# Redesigning a three-helix minibinder against a Kunitz-domain protein

The target is a BPTI/Kunitz inhibitor domain-containing protein from Clupeocephala, a large group of bony fishes. Kunitz domains are small, disulfide-bonded folds, and many of them block serine proteases.

Target sequence: MKQMVIFGVFAFATFYMVHTERPEHCFLPQDEGTDPALGADDFQIMLYYDAAKDLCYPFRYLGEGGNANRFTLERLCMRNCSIRAEEIYPVDETKACHFKKALGECFGTYLRYYYDSIHQKCKKFHWTGCVGNGNRFIDHQACNATCAGIYGEMT

Starting design, an 80-residue minibinder: SRRRRRRVRRLVRRFRRQMRRMKRYIEKNFGDNPAIMELFKAFQIAFDMQAIDVKEGRMTIAEFRRNFRDIMEKIEAIIA

Computed backbone of the complex, before any changes:
């Protein structure tokens, strides 16, 4: 009786840790690092994970130091840290061909393409520069290469 | 390409000066308003990303001009 209860609690704890934990570095604060050359114009735009929003956002990285909550690509940041990574950026890119376009949460304006799976056409849209989904392509050719011929409901 | 790089460098420098002036104005007049300061930081990031993109040829000069105007208009609307 007590032996089985102890094993149940232990198994639950280890199961919980294996299946539900996001990597520890995903909870590190945003860290811009330091500028080794004191050149303010020599920064990079990197991505960090915001655990409260479960999304990745751009920030200025100064070039040295920082922490492991720093990524070169939003998709990499989402894949490493987001519990919704497969929902937003599925490994099978063709699943995203059915997604409604996501304009994003930033304030830029970028010409991108999305696939309209109802009309089976790649169409232009203006992306804000952060936050999105897998139905976003740099040009018409990339959109067609992934999605052409796919038909179905937009989700 | 050499002519384009000079035009882009001058334009980015001019717009960067305007962004710095706006930053000082917002810090002076709204510095203790966390919501406005957070939004302004997001506008700064949007500008920074587009300045890199125009320098690297992923955005045209015409697009960059329009996009900067749009950013400044949105900032002005927030602090109006």
């Amino acid at each position: 009786m007590k032996q089985m209860v102890i094993f149940g609690v232990f198994a639950f704890a280890t199961f919980y840790m294996v299946h539900t934990e996001r990597p520890e570095h995903c909870f590190l604060p945003q860290d811009e690092g330091t500028d080794p050359a004191l050149g303010a114009d020599d920064f990079q735009i990197m991505l960090y994970y915001d655990a409260a929003k479960d999304l990745c956002y751009p920030f200025r990285y100064l070039g040295e130091g920082g922490n492991a909550n720093r990524f070169t690509l939003e998709r990499l940041c989402m894949r490493n840290c987001s519990i919704r990574a497969e929902e937003i950026y599925p490994v099978d890119e063709t699943k995203a061909c059915h997604f409604k376009k996501a304009l994003g949460e930033c304030f830029g304006t970028y010409l991108r393409y999305y696939y309209d799976s109802i009309h089976q056409k790649c169409k232009k849209f203006h992306w804000t520069g952060c936050v999105g989904n897998g139905n976003r392509f740099i040009d018409h050719q990339a959109c067609n290469a992934t999605c052409a011929g796919i038909y179905g409901e937009m989700t | 390409s050499r002519r384009r790089r000079r035009r882009v460098r001058r334009l980015v420098r001019r717009f960067r000066r305007q962004m710095r002036r706006m930053k000082r104005y917002i810090e002076k007049n709204f510095g203790d308003n966390p919501a406005i300061m957070e939004l302004f930081k997001a506008f700064q990031i949007a500008f920074d990303m587009q300045a890199i993109d125009v320098k690297e040829g992923r955005m045209t000069i015409a697009e960059f001009r329009r996009n900067f105007r749009d950013i400044m208009e949105k900032i002005e609307a927030i602090i109006a």

The starting design is a bundle of three helices, and helix 2 does most of the work. Its Leu39, Ala42, Phe43 and Ala46 gather around the target's Phe107. Further along, the binder's Ile45 lies against the target's Pro58, Phe59 and Arg60, and Met49 reaches the target's Ile45, Pro58 and Gly129. Asp48 forms a salt bridge with the target's Arg60, Gln50 hydrogen-bonds through its side chain to the backbone of the target's Thr109, and Asp53 hydrogen-bonds to the target's Tyr110. Outside helix 2, Arg16 on helix 1 pairs with the target's Asp41, and Asn67 on helix 3 also bonds to the backbone of Thr109.

Everything here is computed, not measured: a structure prediction model supplies the poses, and its score for the interface, rather than an assay, decides whether a design counts as better or worse. Each design is compared with the template, the best design so far.

## 1. Positions 22, 28 and 58

The substitutions are methionine 22 to alanine, lysine 28 to alanine, and arginine 58 to tyrosine. This design is predicted to bind better and becomes the template, carrying all three forward. Residues 22 and 28, on helix 1, have no steady target contact before or after. Arg58, in the loop after helix 2, has none either, but Tyr58 settles against the target's Ile138. An aromatic ring probably suits that nonpolar neighbor better than a charged chain. Nearby, Ala46 gains a backbone hydrogen bond to the target's Tyr110, Met49 now touches Tyr110 too, and Asp53 trades its bond with Tyr110 for a salt bridge with the target's Arg112. The three changes are not separated.

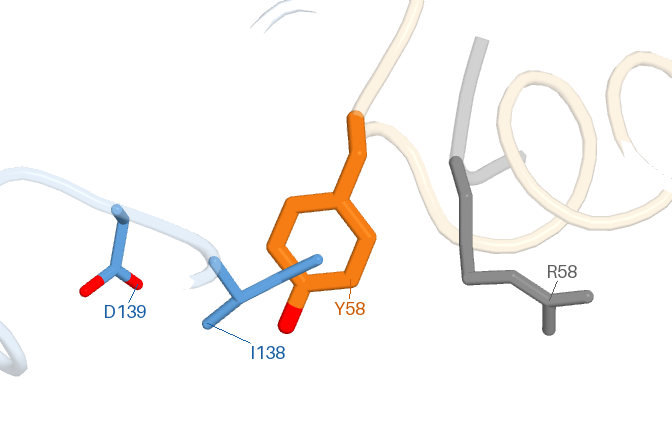
Arginine 58 to tyrosine beside the target's Ile138 and Asp139, with the old side chain in gray, the new one in orange and the target's residues in blue. Only one of the repeated predictions is pictured each time, with dashes for its possible hydrogen bonds; the text counts only contacts that most of the models share.

## 2. Positions 39, 45 and 74

Here leucine 39 becomes lysine, isoleucine 45 becomes leucine, and lysine 74 becomes leucine. The calculation strongly disfavors the design, and the template stays. In the template, Leu39 sits on the target's Phe107, Ile45 covers the target's Pro58, Phe59 and Arg60, and Lys74 on helix 3 only grazes Phe107. The model can no longer place the new binder with confidence, so the replacement contacts are unreadable. One plausible cost is the positive charge that Lys39 brings to an aromatic surface where a nonpolar side chain had been.

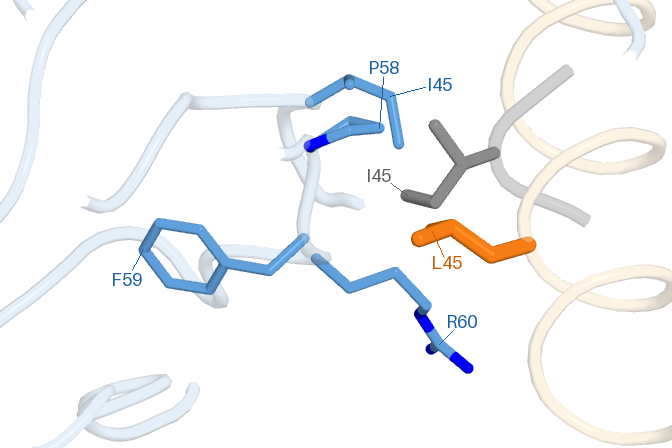
Isoleucine 45 to leucine, with the target's Ile45, Pro58, Phe59 and Arg60.

## 3. Positions 42, 45 and 49

Three helix 2 residues change: alanine 42 to methionine, isoleucine 45 to phenylalanine, and methionine 49 to valine. Predicted affinity falls steeply, so none is kept. Met42 still meets the target's Phe107, but Phe45 loses Arg60, and Val49 keeps only the target's Ile45, giving up Pro58, Tyr110 and Gly129. The binder's Leu39 and Phe43 also come away from Phe107, and new contacts with Tyr110 and Arg112 do not make up for it. Valine is probably too short to span what methionine reached.

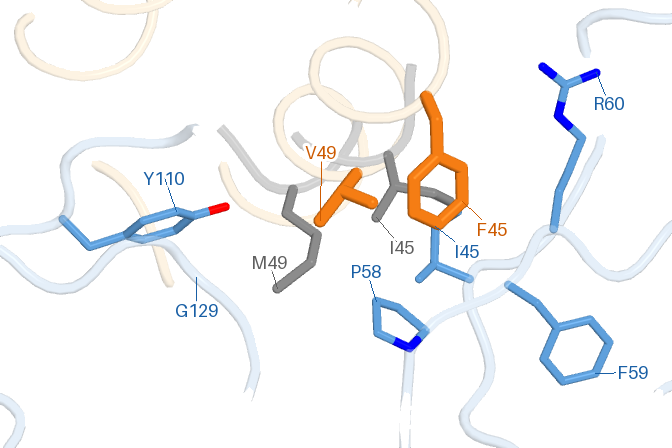
Isoleucine 45 to phenylalanine and methionine 49 to valine, near target residues including Ile45, Pro58, Phe59 and Tyr110.

## 4. Positions 46, 49 and 53

The substitutions are alanine 46 to leucine, methionine 49 to leucine, and aspartate 53 to tyrosine. The design is predicted to bind far worse. The template's Ala46 makes a backbone hydrogen bond to the target's Tyr110, Met49 touches four target residues, and Asp53 holds the target's Arg112 in a salt bridge. Tyrosine has no negative charge with which to keep that bridge, a likely part of the loss. With the pose itself uncertain, the share of each change stays unknown.

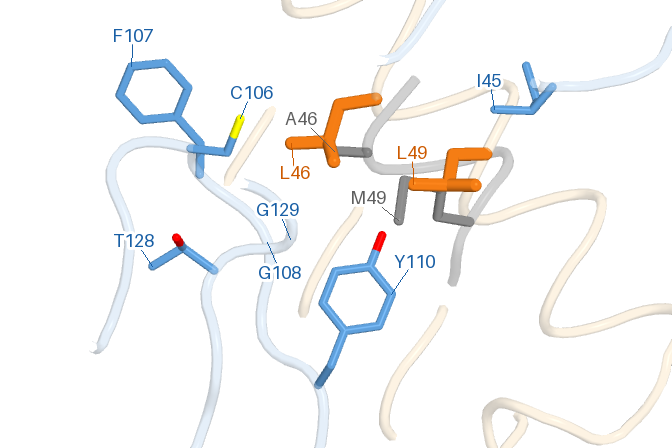
Methionine 49 to leucine and alanine 46 to leucine, near target residues including Ile45, Phe107, Tyr110 and Gly129.

## 5. Positions 30, 43 and 69

Phenylalanine 30 becomes histidine, phenylalanine 43 becomes isoleucine, and arginine 69 becomes lysine. The calculation favors this design, and all three substitutions join the template. Residues 30 and 69 have no steady target contact in either version. Position 43 lies against the target's Phe107 both before and after, while Lys74 now rests on Phe107 as well. The smaller isoleucine may leave room for that extra neighbor, though the design does not isolate its effect.

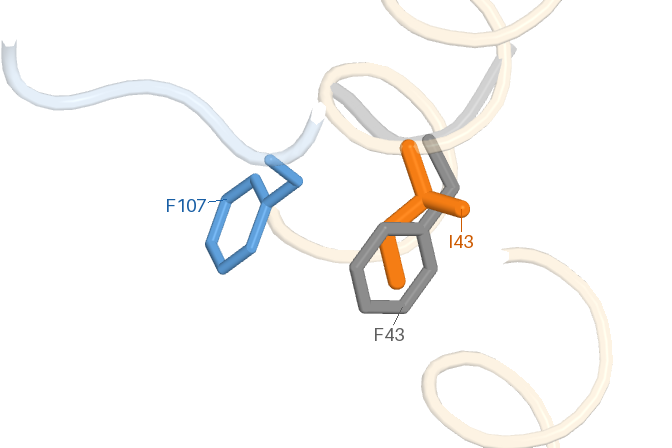
Phenylalanine 43 to isoleucine, next to the target's Phe107.

## 6. Positions 45, 48 and 53

This design combines isoleucine 45 to threonine, aspartate 48 to asparagine, and aspartate 53 to histidine. Its predicted affinity drops sharply, and the template is unchanged. Ile45 had covered Pro58, Phe59 and Arg60 on the target, while Asp48 and Asp53 had paired with Arg60 and Arg112. The model finds no reliable placement for the new version. Asparagine is neutral and histidine is not negative, so both salt bridges to the target's arginines would be forfeited, which probably contributes.

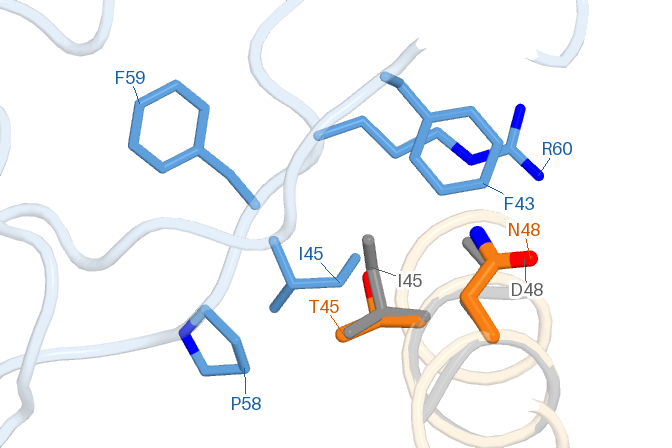
Isoleucine 45 to threonine and aspartate 48 to asparagine, laid onto the earlier design's pose, with the target's Phe43, Ile45, Pro58, Phe59 and Arg60.

## 7. Positions 49, 58 and 74

Leucine replaces three residues: methionine 49, tyrosine 58 and lysine 74. The design is strongly disfavored by the calculation. Before the change, Met49 touches the target's Ile45, Pro58, Tyr110 and Gly129, Tyr58 leans on Ile138, and Lys74 lies along Phe107. Afterward the binding pose is too uncertain to read. Leucine is nonpolar, so greasiness alone does not appear to be enough at these positions; the contacts do not show which change matters most.

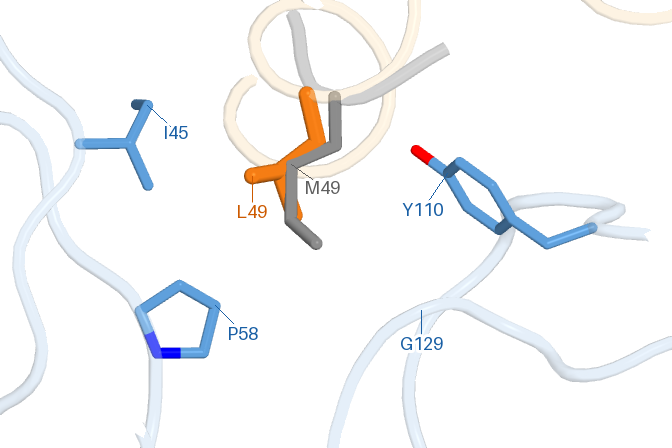
Methionine 49 to leucine, with the target's Ile45, Pro58, Tyr110 and Gly129.

## 8. Positions 44, 46 and 58

The changes are glutamine 44 to asparagine, alanine 46 to tyrosine, and tyrosine 58 to aspartate. The result is predicted to bind much worse, so the template remains. Gln44 had rested on the target's Arg60, Ala46 on Phe107, and Tyr58 on Ile138. None of the replacements can be placed dependably. Tyrosine is far bulkier than alanine, and aspartate puts a charge beside a nonpolar isoleucine; either could plausibly hurt.

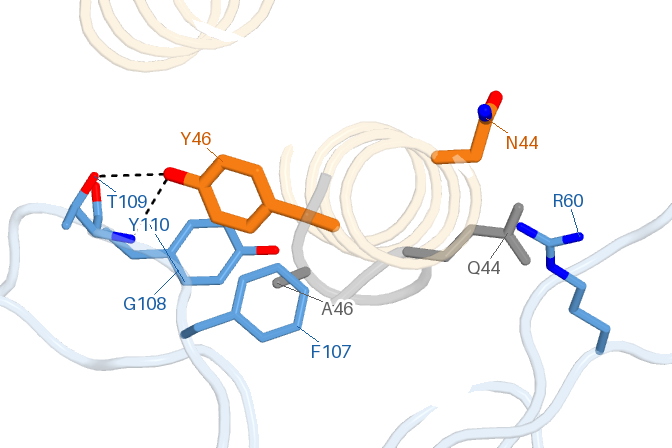
Alanine 46 to tyrosine and glutamine 44 to asparagine, near the target's Arg60, Phe107, Gly108, Thr109 and Tyr110.

## 9. Positions 43, 50 and 53

Isoleucine 43 becomes alanine, glutamine 50 becomes aspartate, and aspartate 53 becomes glutamate. Predicted affinity falls by a wide margin, and here the contacts can be followed. Ala43 scarcely reaches the target's Phe107, and the binder's Leu39 and Ala46 lose their hold on it as well. Asp50 bonds to Tyr110 instead of the Thr109 backbone. Glu53, by contrast, keeps the salt bridge with Arg112 and adds contact with Tyr110. The thinning around Phe107, where alanine offers little surface, is the likeliest weakness.

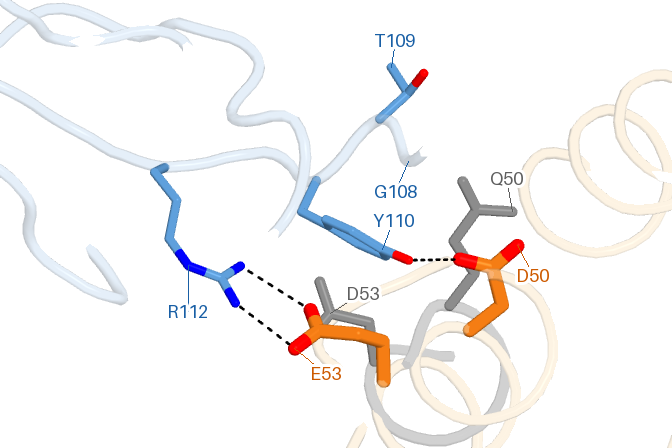
Glutamine 50 to aspartate and aspartate 53 to glutamate, with the target's Gly108, Thr109, Tyr110 and Arg112.

## 10. Positions 46, 49 and 50

The substitutions are alanine 46 to serine, methionine 49 to phenylalanine, and glutamine 50 to leucine. The calculation disfavors the design heavily. In the template, the side chain of Gln50 hydrogen-bonds to the backbone of the target's Thr109, beside Ala46 and Met49 in their usual contacts. Leucine cannot form such a bond, which probably costs something. The model gives no trustworthy pose, so the other two changes cannot be judged apart from it.

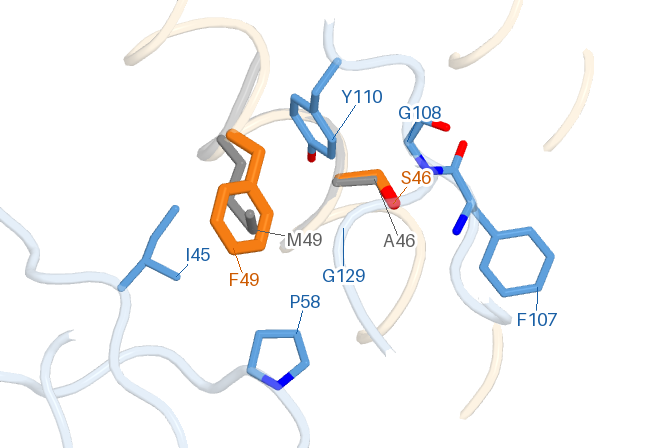
Methionine 49 to phenylalanine and alanine 46 to serine, near target residues including Ile45, Pro58, Phe107 and Tyr110.

## 11. Positions 39, 49 and 58

Leucine 39 becomes phenylalanine, methionine 49 becomes isoleucine, and tyrosine 58 becomes phenylalanine. This design is predicted to bind far worse, and the template stands. Leu39 had touched the target's Phe107, Met49 its four-residue patch, and Tyr58 Ile138. All three replacements are nonpolar, yet confidence in the pose is lost. Isoleucine's branched, less flexible chain may follow the patch less well than methionine, but the trio leaves that unproven.

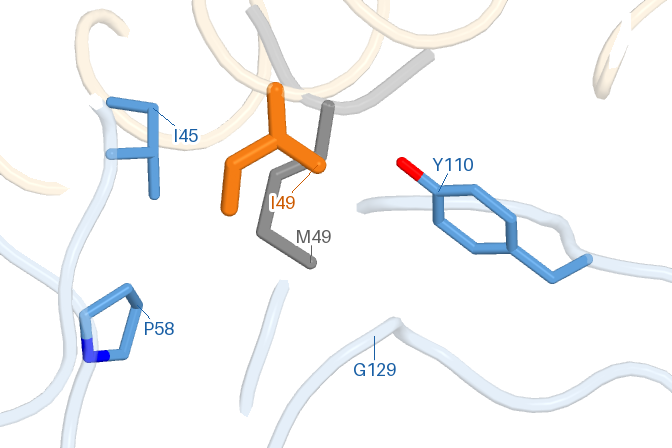
Methionine 49 to isoleucine, with the target's Ile45, Pro58, Tyr110 and Gly129.

## 12. Positions 39, 71 and 73

The design carries leucine 39 to threonine, isoleucine 71 to leucine, and glutamate 73 to arginine. It is predicted to bind better, and the template takes on all three. Thr39 still lies against the target's Phe107, as Leu39 did. Residue 71 on helix 3 makes only slight contact with Phe107 in both versions, and residue 73 has no steady target contact. The listed contacts therefore do not explain the gain.

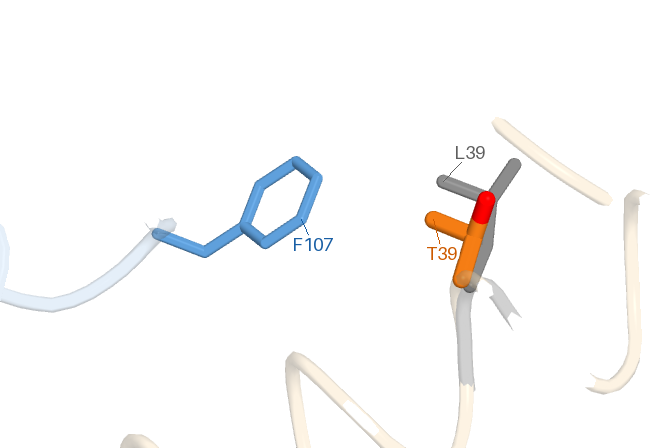
Leucine 39 to threonine, next to the target's Phe107.

## 13. Positions 37, 42 and 55

Methionine 37 becomes valine, alanine 42 becomes methionine, and lysine 55 becomes arginine, all on helix 2. Predicted affinity falls, though less drastically than in many earlier designs, and the template is retained. Positions 37 and 55 have no steady target contact either way. Met42 stays against the target's Phe107, just as Ala42 does, so the contact survives while the prediction worsens. A larger side chain may crowd this spot.

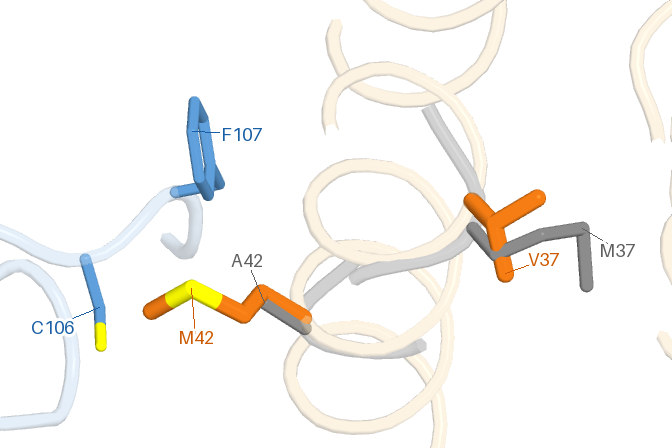
Alanine 42 to methionine and methionine 37 to valine, with the target's Cys106 and Phe107.

## 14. Positions 16, 48 and 58

The trio is arginine 16 to alanine, aspartate 48 to arginine, and tyrosine 58 to isoleucine. The design is very strongly disfavored. Arg16 had paired with the target's Asp41, and Asp48 with the target's Arg60, while Tyr58 touched Ile138. Alanine has no charge to offer Asp41, and Arg48 would set positive against positive at Arg60. Those losses fit the collapse in confidence, although the individual contributions remain mixed.

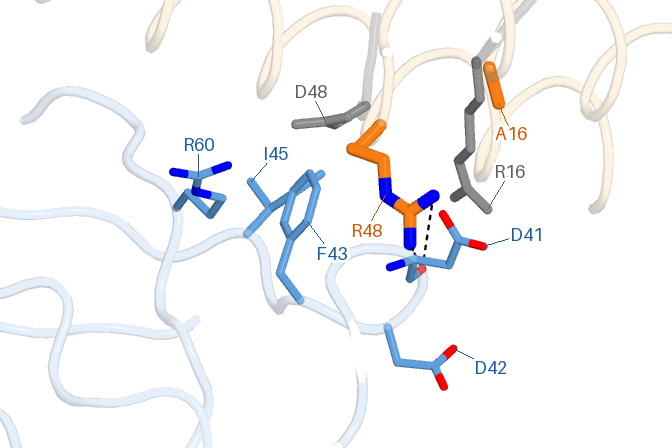
Aspartate 48 to arginine and arginine 16 to alanine, near target residues including Asp41, Phe43, Ile45 and Arg60.

## 15. Positions 14, 18 and 42

Arginine 14 becomes lysine, glutamine 18 becomes arginine, and alanine 42 again becomes methionine. The design is predicted to bind worse, and nothing is carried forward. Residues 14 and 18, on helix 1, make no steady target contact in either version. Met42 once more keeps its place on the target's Phe107. Crowding by the longer side chain is again a reasonable guess, but the contacts themselves show no loss.

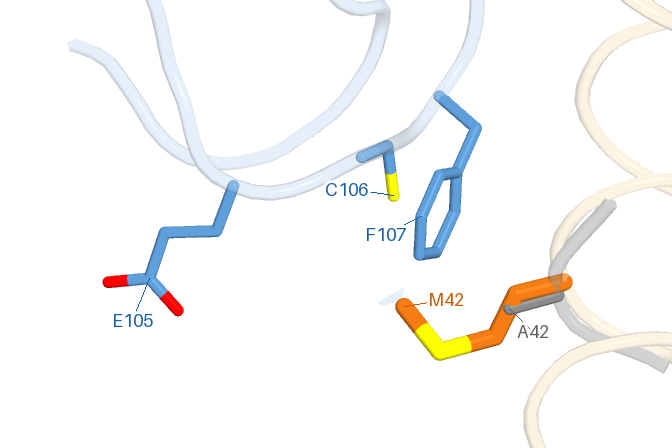
Alanine 42 to methionine, with the target's Glu105, Cys106 and Phe107.

## 16. Positions 16, 42 and 52

The substitutions are arginine 16 to asparagine, alanine 42 to isoleucine, and isoleucine 52 to proline. Predicted affinity falls steeply, and the template is left as it was. Asn16 loses the salt bridge with the target's Asp41, Pro52 loses contact with the target's Ile45, and Gln50 drops its bond to the Thr109 backbone. Ile42 still meets Phe107. Proline fits poorly within a helix, so it may disturb its neighbors too.

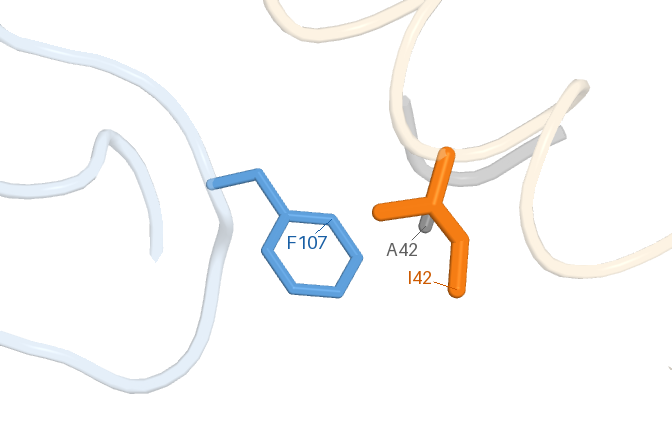
Alanine 42 to isoleucine, next to the target's Phe107.

## The best design

The best design is the one from section 12, predicted to bind far better than the starting design. It carries nine substitutions: alanine 22, alanine 28, histidine 30, threonine 39, isoleucine 43, tyrosine 58, lysine 69, leucine 71 and arginine 73.

Final sequence: SRRRRRRVRRLVRRFRRQMRRAKRYIEANHGDNPAIMETFKAIQIAFDMQAIDVKEGYMTIAEFRRNFKDLMRKIEAIIA

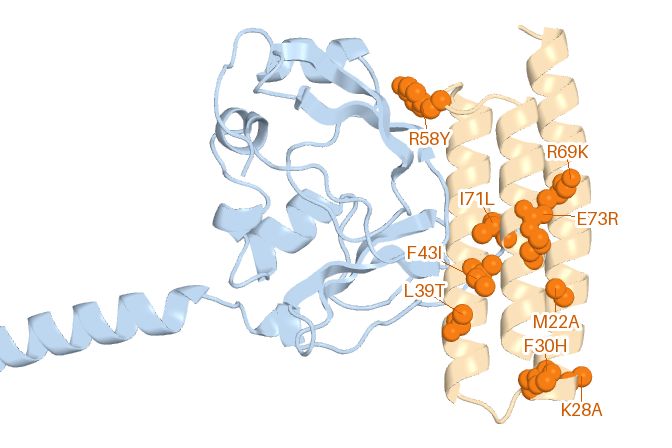
The whole final complex, with the target in pale blue, the binder in pale orange, and the side chains that differ from the start as orange spheres.

## What this target wants from a binder

The predictions favor a helix laid across the target's Phe107, with modest side chains around it. Position 43 does well with isoleucine and poorly, in mixed company, with alanine. Position 39 tolerates threonine, while lysine and phenylalanine appear only in failed designs. Position 42 is best left as alanine: methionine appears in three weaker designs and isoleucine in one. Alanine also looks safest at 46, where leucine, tyrosine and serine all accompany large losses.

Next to this, the target's Ile45, Pro58 and Phe59 favor nonpolar partners of particular shape. Isoleucine 45 and methionine 49 outlast every replacement tried, including other nonpolar ones, though never in isolation. Tyrosine is the preferred choice at 58, facing Ile138.

Charge should be complementary: arginine at 16 for the target's Asp41, and aspartate at 48 and 53 for Arg60 and Arg112. Glutamate at 53 keeps its salt bridge, but in a design that fails overall. Glutamine 50 is worth keeping for its bond to the Thr109 backbone. The predictions advise against neutralizing or reversing these charges, enlarging the alanines, or placing proline at 52. Because substitutions always arrive in threes, these are leanings to test one at a time, not settled rules.